# Side-chain replacements in a minibinder against a Trichinella DUF5648 protein

The target was a DUF5648 domain-containing protein from Trichinella.

Target sequence: MNILFLFIFYNFCSAGNVPRILKNLYRLYDNLNRSNLLLTDEIEYEKMRNDPRYTDLGTIGSIAPEEDPICPEMLPIYYIYSPLQRANYYITDDLLLKVRLSEGYENKGIIGYAAPGFGACDAFTRIYEFYSPYTGVIQFADLEWAEKFMRGHHGHTYQGTTFAIW

Starting binder sequence: SEKRRRLHRQVARLFRFLLGELLPPERARGAFEVAKAAADRALDAETVIAAVRGNFGEEYPEAVDRFARAQRVILEGVEESLRQ

Predicted structure:
């Protein structure tokens, strides 16, 4: 095997880095706490989507349930909870995690793994994050709604894109 | 080092994110540029905090205090990461 073949093979293997196992990421809105909720558990999702407390917003894409060497840059998605705001947040930045825990947020664990940004590991679904005093923080993938909220629709403030999914 | 460069990019993204959260949109970019310029001179929490406080602390005292507390946590986390 010559050096040129190794370069070509290496570059070819780096393209198309989608994890081999993916799970649906579902979104619900908790109407009691007025908070965004993301989850992958099919049984939990079916139970909650039929509960009048929640509004079913369907799947927003897919995330990996575990690390996969084909996408070495993937990051854990931390589920954290603010008891003060009664609100759920989903972040991948480990320094932001430290800041939030110092502010009294609870670490509820890792729900799965995501790409660090648009296009990494062929993840082309951006997760947008917005805040308003009426809805709390919401995290979603719909570009059309993201553009409306960026223009100030219903008083939402853009918090940025945090990660990308499949 | 690559790890240090990744942490610097991560911290810069956090400056932008946190200042955007704490300040009105029309002031957040300016605050980020002040923080970044200070960090480029010395990656030191108190230097960055002093620069942001000097420019925005009178108008936004609570936001700058929250930023300062977050900055200390961030830079402690950077130091821990660099030791590993």
């Amino acid at each position: 095997m010559n050096i040129l073949f190794l370069f070509i093979f290496y570059n070819f293997c780096s393209a198309g880095n989608v994890p081999r196992i993916l799970k649906n990421l579902y979104r619900l809105y908790d109407n009691l706490n007025r908070s965004n909720l993301l989850l992958t558990d099919e049984i939990e999702y079916e139970k909650m989507r039929n509960d009048p407390r929640y509004t079913d917003l369907g799947t927003i894409g897919s995330i990996a349930p575990e690390e996969d060497p084909i996408c070495p840059e993937m990051l854990p998605i931390y589920y954290i909870y603010s008891p003060l705001q009664r609100a759920n947040y989903y972040i991948t930045d480990d320094l932001l995690l430290k800041v939030r825990l110092s502010e009294g947020y609870e670490n509820k664990g890792i729900i799965g793994y995501a790409a660090p940004g648009f296009g990494a590991c062929d993840a082309f679904t951006r997760i947008y994050e917005f805040y308003s005093p009426y809805t709390g923080v919401i995290q979603f993938a719909d570009l059309e709604w993201a553009e409306k909220f960026m223009r100030g629709h219903h008083g939402h403030t853009y918090q940025g894109t945090t990660f990308a999914i499949w | 080092s690559e790890k240090r460069r990744r942490l610097h990019r991560q911290v810069a993204r956090l400056f932008r994110f946190l200042l955007g959260e704490l300040l009105p949109p029309e002031r957040a970019r300016g605050a980020f540029e002040v923080a970044k310029a200070a960090a480029d001179r010395a990656l030191d929490a108190e230097t960055v905090i002093a620069a942001v406080r000097g420019n925005f602390g009178e108008e936004y005292p609570e936001a700058v205090d929250r930023f300062a507390r977050a900055q200390r946590v961030i830079l402690e986390g950077v130091e821990e990461s660099l030791r590993q």

All structures and effects reported here were predicted by a model and, although plausible, have not been checked by experiment.

Round 1. With L14M, F17Y, R66A and E80A together, predicted affinity fell sharply, and the starting design remained the current lead. On binder helix 1, Leu14 had rested against target Asp93, Leu95 and Leu96, and Phe17 against target Leu96 and Gln159. On helix 4, Arg66 and Glu80 had formed salt bridges with target Glu103 and Lys98, respectively, although Arg66 lay near the like charge of target Arg100. The variant could not be placed reliably, and no single replacement could be blamed.

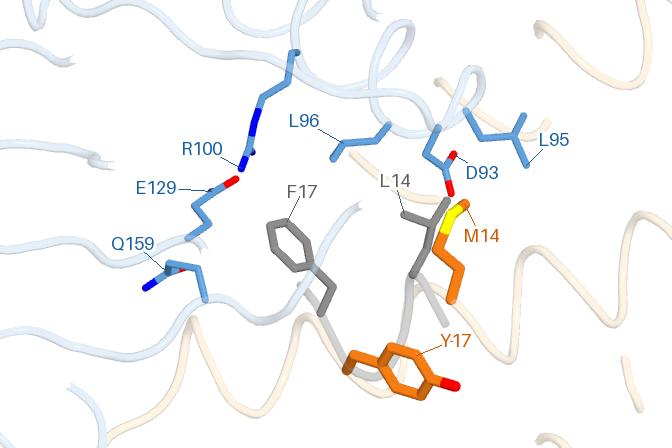
F17Y and L14M laid onto the earlier pose near target Asp93, Leu95, Leu96 and Gln159, with old side chains gray, new ones orange and target residues blue. The close-ups each come from a single predicted structure, whose polar contacts are dashed; the text goes by what most predictions agree on, which may be fewer bonds.

Round 2. G30A, in binder helix 2, left predicted affinity about the same and was not kept. Neither glycine nor alanine made lasting contact with the target, consistent with a position outside the interface.

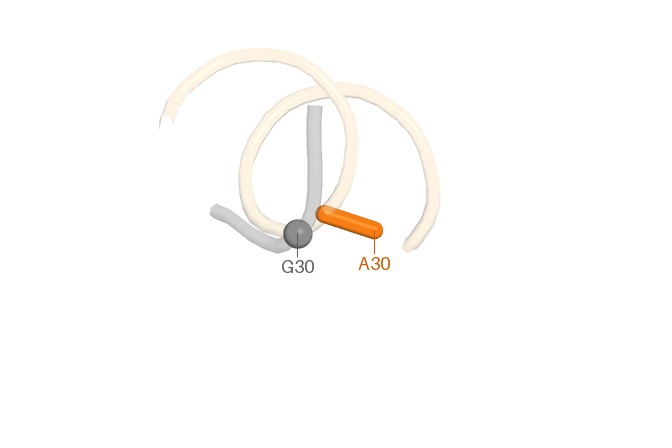
G30A, with no target residue close enough to be drawn.

Round 3. The calculation was indifferent to L18I in helix 1, so the current lead stood. Binder Leu18 had only grazed target Leu96 and Arg100, and isoleucine made no persistent contact, suggesting that there was little to lose.

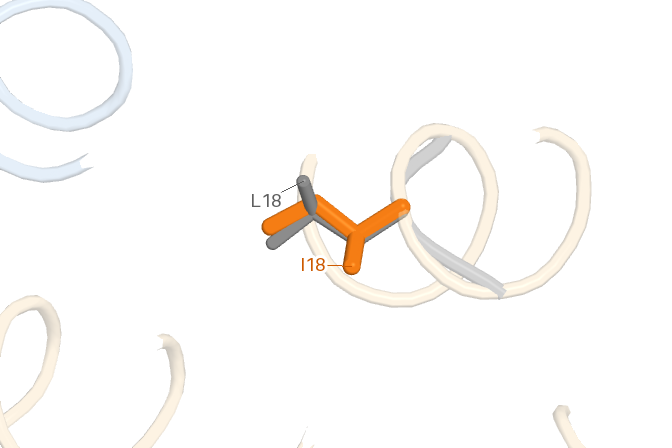
L18I, with the old binder laid onto the new pose and no target residue within drawing range.

Round 4. L14F was strongly disfavored by the calculation and was dropped. Binder Leu14 had fitted against target Asp93, Leu95 and Leu96, whereas the phenylalanine variant had no dependable bound arrangement. Both residues are hydrophobic, so the site probably depended on leucine's shape.

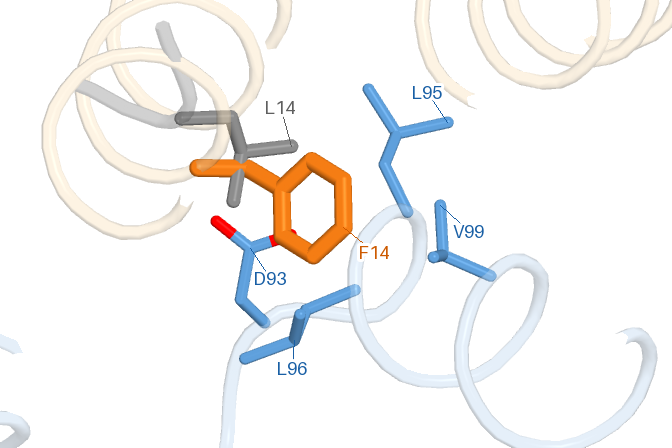
L14F laid onto the earlier pose, with target Asp93, Leu95, Leu96 and Val99.

Round 5. After G77Y in helix 4, predicted affinity fell, and glycine was retained. Binder Tyr77 lay against target Leu95 and Lys98, which glycine had scarcely reached, but the salt bridge from binder Glu80 to Lys98 disappeared. The added packing may not have repaid the loss of that charge pair.

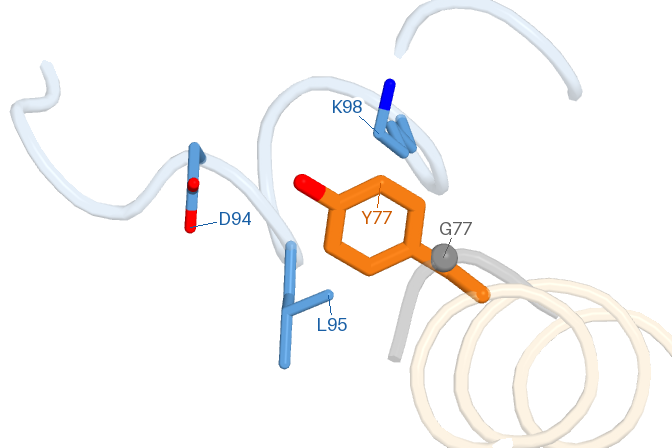
G77Y beside target Asp94, Leu95 and Lys98.

Round 6. G20R in helix 1 raised predicted affinity, and this variant became the current lead. Binder Gly20 had made no stable contact, while arginine reached the edge of the target strand from Thr157 to Gly160. Its long, polar side chain may have extended the interface, although such light contact only partly explained the gain.

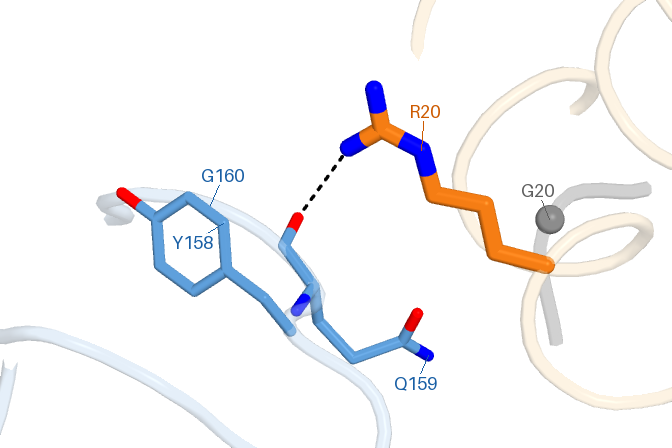
G20R beside target Tyr158, Gln159 and Gly160.

Round 7. L18Y was disfavored by the calculation and was not carried forward. In place of leucine's marginal contacts, binder Tyr18 packed against target Val99 and Glu103 and hydrogen-bonded to the latter. Binder Ala70, however, lost its contact with Val99, so the larger ring may have disturbed the seating of helix 4.

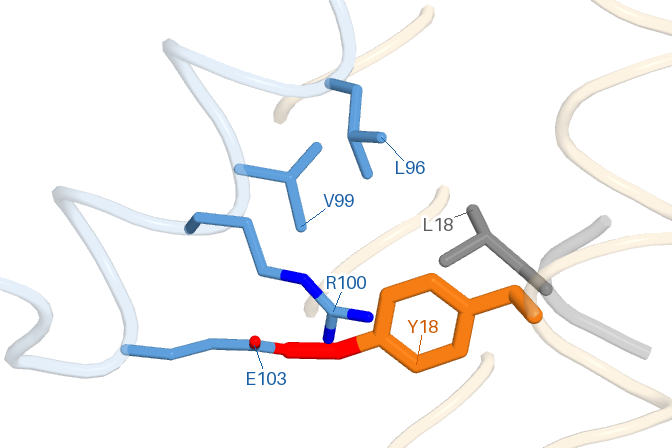
L18Y among target Leu96, Val99, Arg100 and Glu103.

Round 8. Q10A in helix 1 brought a steep fall in predicted affinity and was rejected. Binder Gln10 had hydrogen-bonded to target Asp93 and Asp94 while touching Asp93 and Leu95. With alanine, whose side chain cannot form such bonds, the binder's placement became uncertain, suggesting that the amide helped anchor this helix.

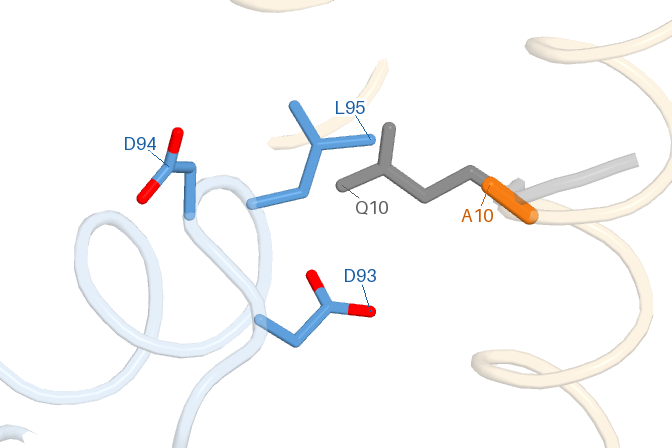
Q10A beside target Asp93, Asp94 and Leu95.

Round 9. When L14M was made alone, predicted affinity fell far below that of the current lead, which was kept. Binder Met14 still met target Asp93 and Leu96 but lost target Leu95, which now touched binder Val78. The flexible, unbranched chain apparently filled the site less well than leucine.

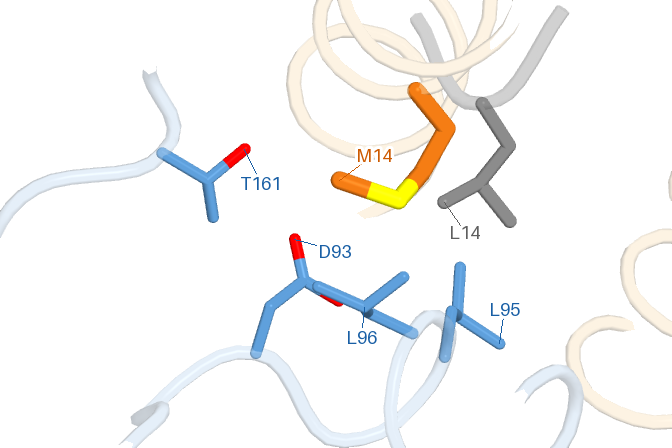
L14M with target Asp93, Leu95, Leu96 and Thr161.

Round 10. The combination of Q10R, A42S, G77A and Q84E was heavily disfavored by the calculation and was discarded. Binder Arg10 exchanged glutamine's hydrogen bonds for salt bridges with target Asp93 and Asp94. Binder Ala77 pressed against target Lys98, whose bridge to binder Glu80 was lost, as in round 5. Binder loop positions 42 and 84 made no lasting target contact before or after. The new charge pairs did not rescue the set, but individual effects could not be separated.

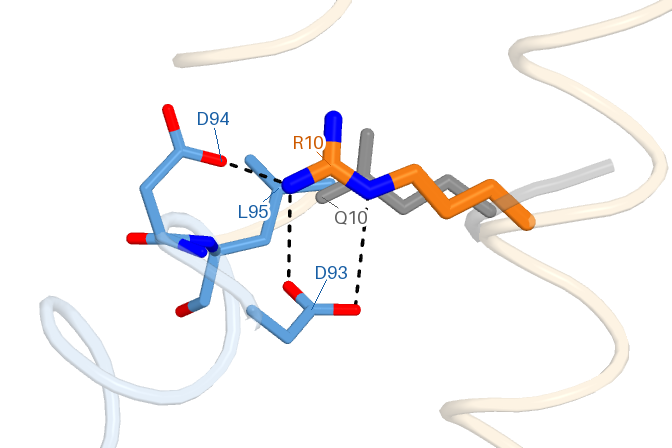
Q10R beside target Asp93, Asp94 and Leu95.

Round 11. With F17D, predicted affinity held roughly level, and the current lead was unchanged. In that lead, binder Phe17 lay against target Leu96, Glu129 and Gln159, whereas aspartate only brushed Gln159. The phenyl ring's packing therefore seemed to bring little net benefit.

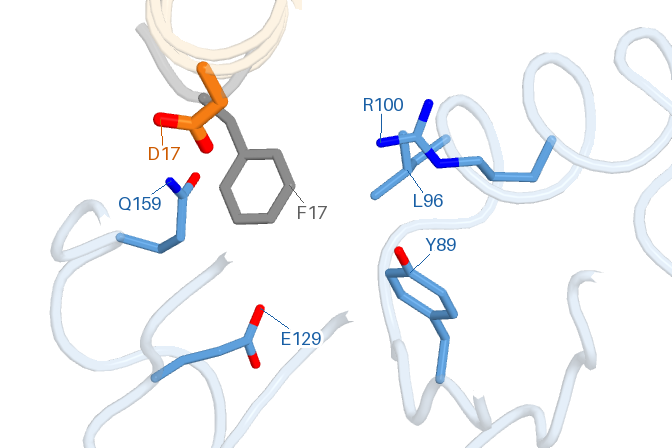
F17D with target Tyr89, Leu96, Arg100, Glu129 and Gln159.

Round 12. F17Y, made alone, was favored by the calculation and joined G20R in the current lead. Binder Tyr17 preserved the ring's packing and added hydrogen bonds to target Tyr89 and Glu129, along with a backbone hydrogen bond to target Gln159. These polar contacts plausibly gave tyrosine its advantage over phenylalanine, which lacks the hydroxyl.

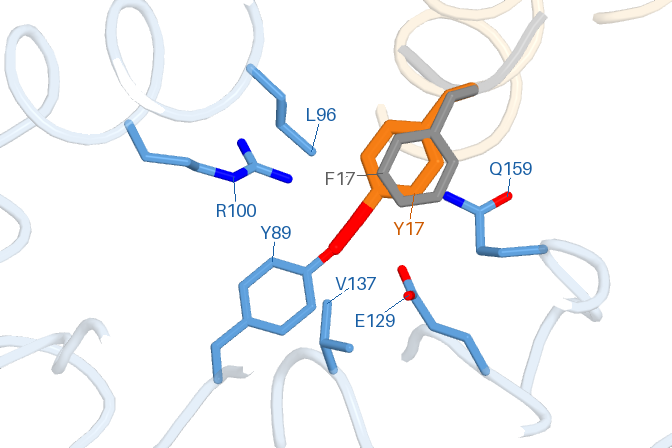
F17Y with target Tyr89, Leu96, Glu129 and Gln159.

Round 13. Y17A caused a large fall in predicted affinity, so tyrosine stayed. Binder Ala17 retained only a faint contact with target Gln159, giving up the ring's packing and hydrogen bonds. Those losses probably contributed, though they did not fully explain the size of the fall, since aspartate had matched phenylalanine with similarly little contact.

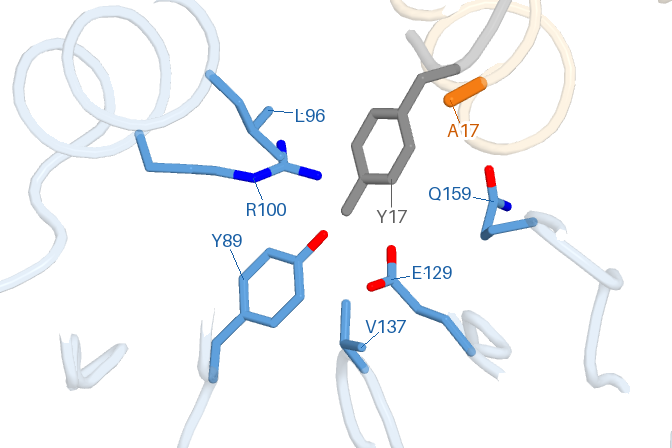
Y17A with target Tyr89, Leu96, Glu129 and Gln159.

Round 14. L14H was strongly disfavored by the calculation, and leucine was retained. Binder His14 gained a hydrogen bond to target Asp93 and still touched target Leu95, but no longer packed against target Leu96. A polar ring seemed a poor substitute for a branched aliphatic chain that met both target leucines.

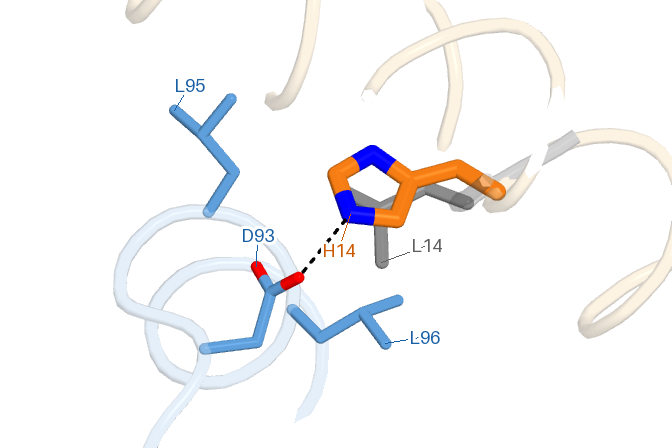
L14H beside target Asp93, Leu95 and Leu96.

Round 15. Y17I, A39L, V73I and E79G were introduced together; predicted affinity rose, and all four entered the current lead. Of tyrosine's contacts, binder Ile17 kept only the backbone hydrogen bond to target Gln159. Binder Arg20, however, now lay against target Thr157 and Gln159 and hydrogen-bonded to the backbone of target Tyr158. On helix 4, Ile73 met target Lys98 and Val99, as valine had. Binder positions 39 (helix 2) and 79 (helix 4) remained without steady contact. The closer engagement of Arg20 may have contributed, but this round isolated no replacement.

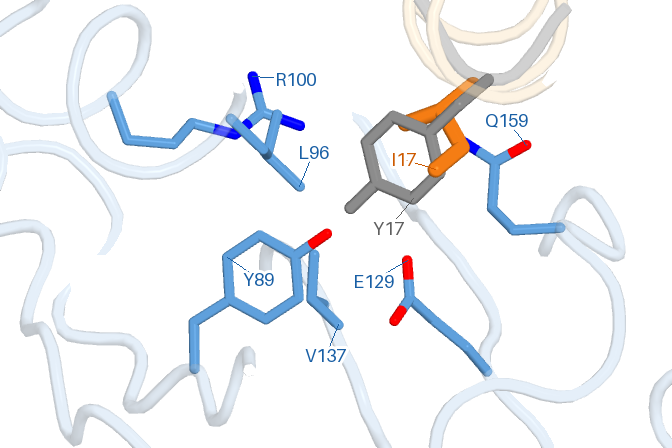
Y17I with target Tyr89, Leu96, Glu129 and Gln159.

Round 16. The reverse replacement I17Y lowered predicted affinity, and isoleucine was kept. Binder Tyr17 recovered its packing and its hydrogen bonds to target Tyr89 and Glu129, and binder Ile74 gained contact with target Leu95. Binder Arg20 lost target Thr157 and shifted its hydrogen bond from the backbone of target Tyr158 to that of Gln159. Isoleucine was thus preferred in this background, perhaps because it let Arg20 settle better along the strand.

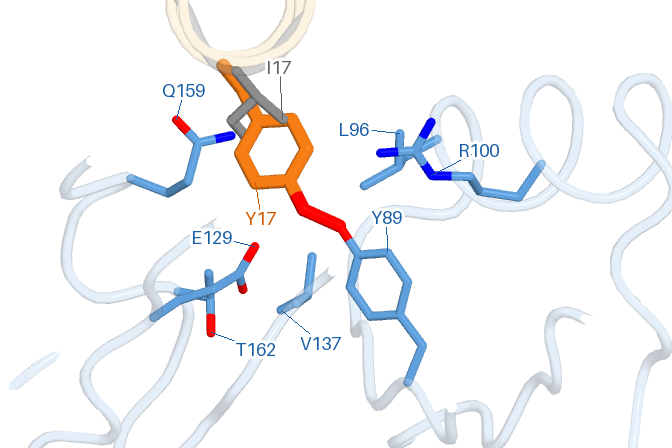
I17Y with target Tyr89, Leu96, Glu129, Gln159 and Thr162.

Round 17. With Q10M, L14Y, L18M and E80A, predicted affinity fell steeply, leaving the current lead in place. Binder Met10 lost the hydrogen bonds to target Asp93 and Asp94, Ala80 lost the salt bridge to target Lys98, and Met18 remained peripheral. Binder Tyr14 kept leucine's packing partners and hydrogen-bonded to Asp93, which also gained a salt bridge with binder Arg13. The result agreed with the earlier sensitivity of positions 10 and 14, without identifying a single cause.

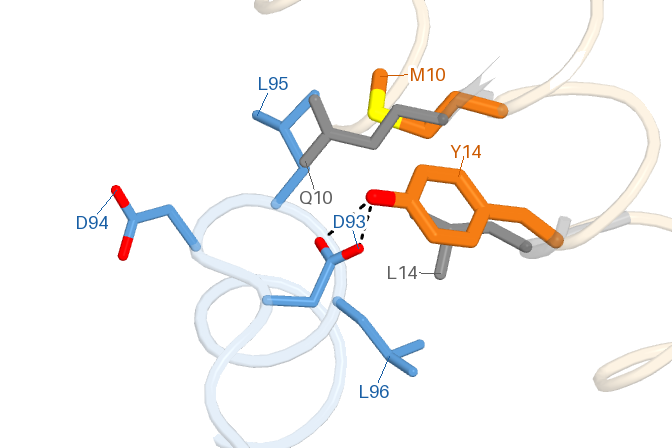
L14Y and Q10M with target Asp93, Asp94, Leu95 and Leu96.

The best design overall came from round 15. It carried F17I, G20R, A39L, V73I and E79G relative to the start, had a far higher predicted affinity, and formed a confidently modelled interface.

Final binder sequence: SEKRRRLHRQVARLFRILLRELLPPERARGAFEVAKAALDRALDAETVIAAVRGNFGEEYPEAVDRFARAQRIILEGVGESLRQ

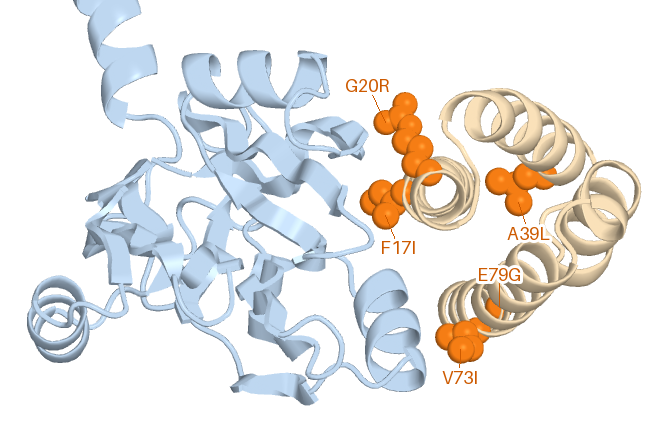
The whole final complex, with the target pale blue, the binder pale orange and side chains that differ from the start as orange spheres.

The predictions favored a binder that met this target with helices 1 and 4. On helix 1, they favored glutamine at position 10, hydrogen-bonding to target Asp93 and Asp94, and leucine at 14, fitted against target Leu95 and Leu96. Arginine at 20 extended the interface to the target strand around Tyr158. At 17, tyrosine outranked phenylalanine, but isoleucine outranked tyrosine in the final background. On helix 4, the aliphatic Ala70, Ile73 and Ile74 covered target Val99, while the acidic binder residues Glu21 and Glu80 paired with target Arg100 and Lys98, respectively; none of these positions was tested alone.

The calculation disfavored alanine at binder positions 10 and 17, methionine or a ring at 14, and tyrosine at 18 or 77. In general, it favored preserving the fit of Gln10 and Leu14 and engaging the target strand, while avoiding bulk that gained new contacts at the expense of existing ones.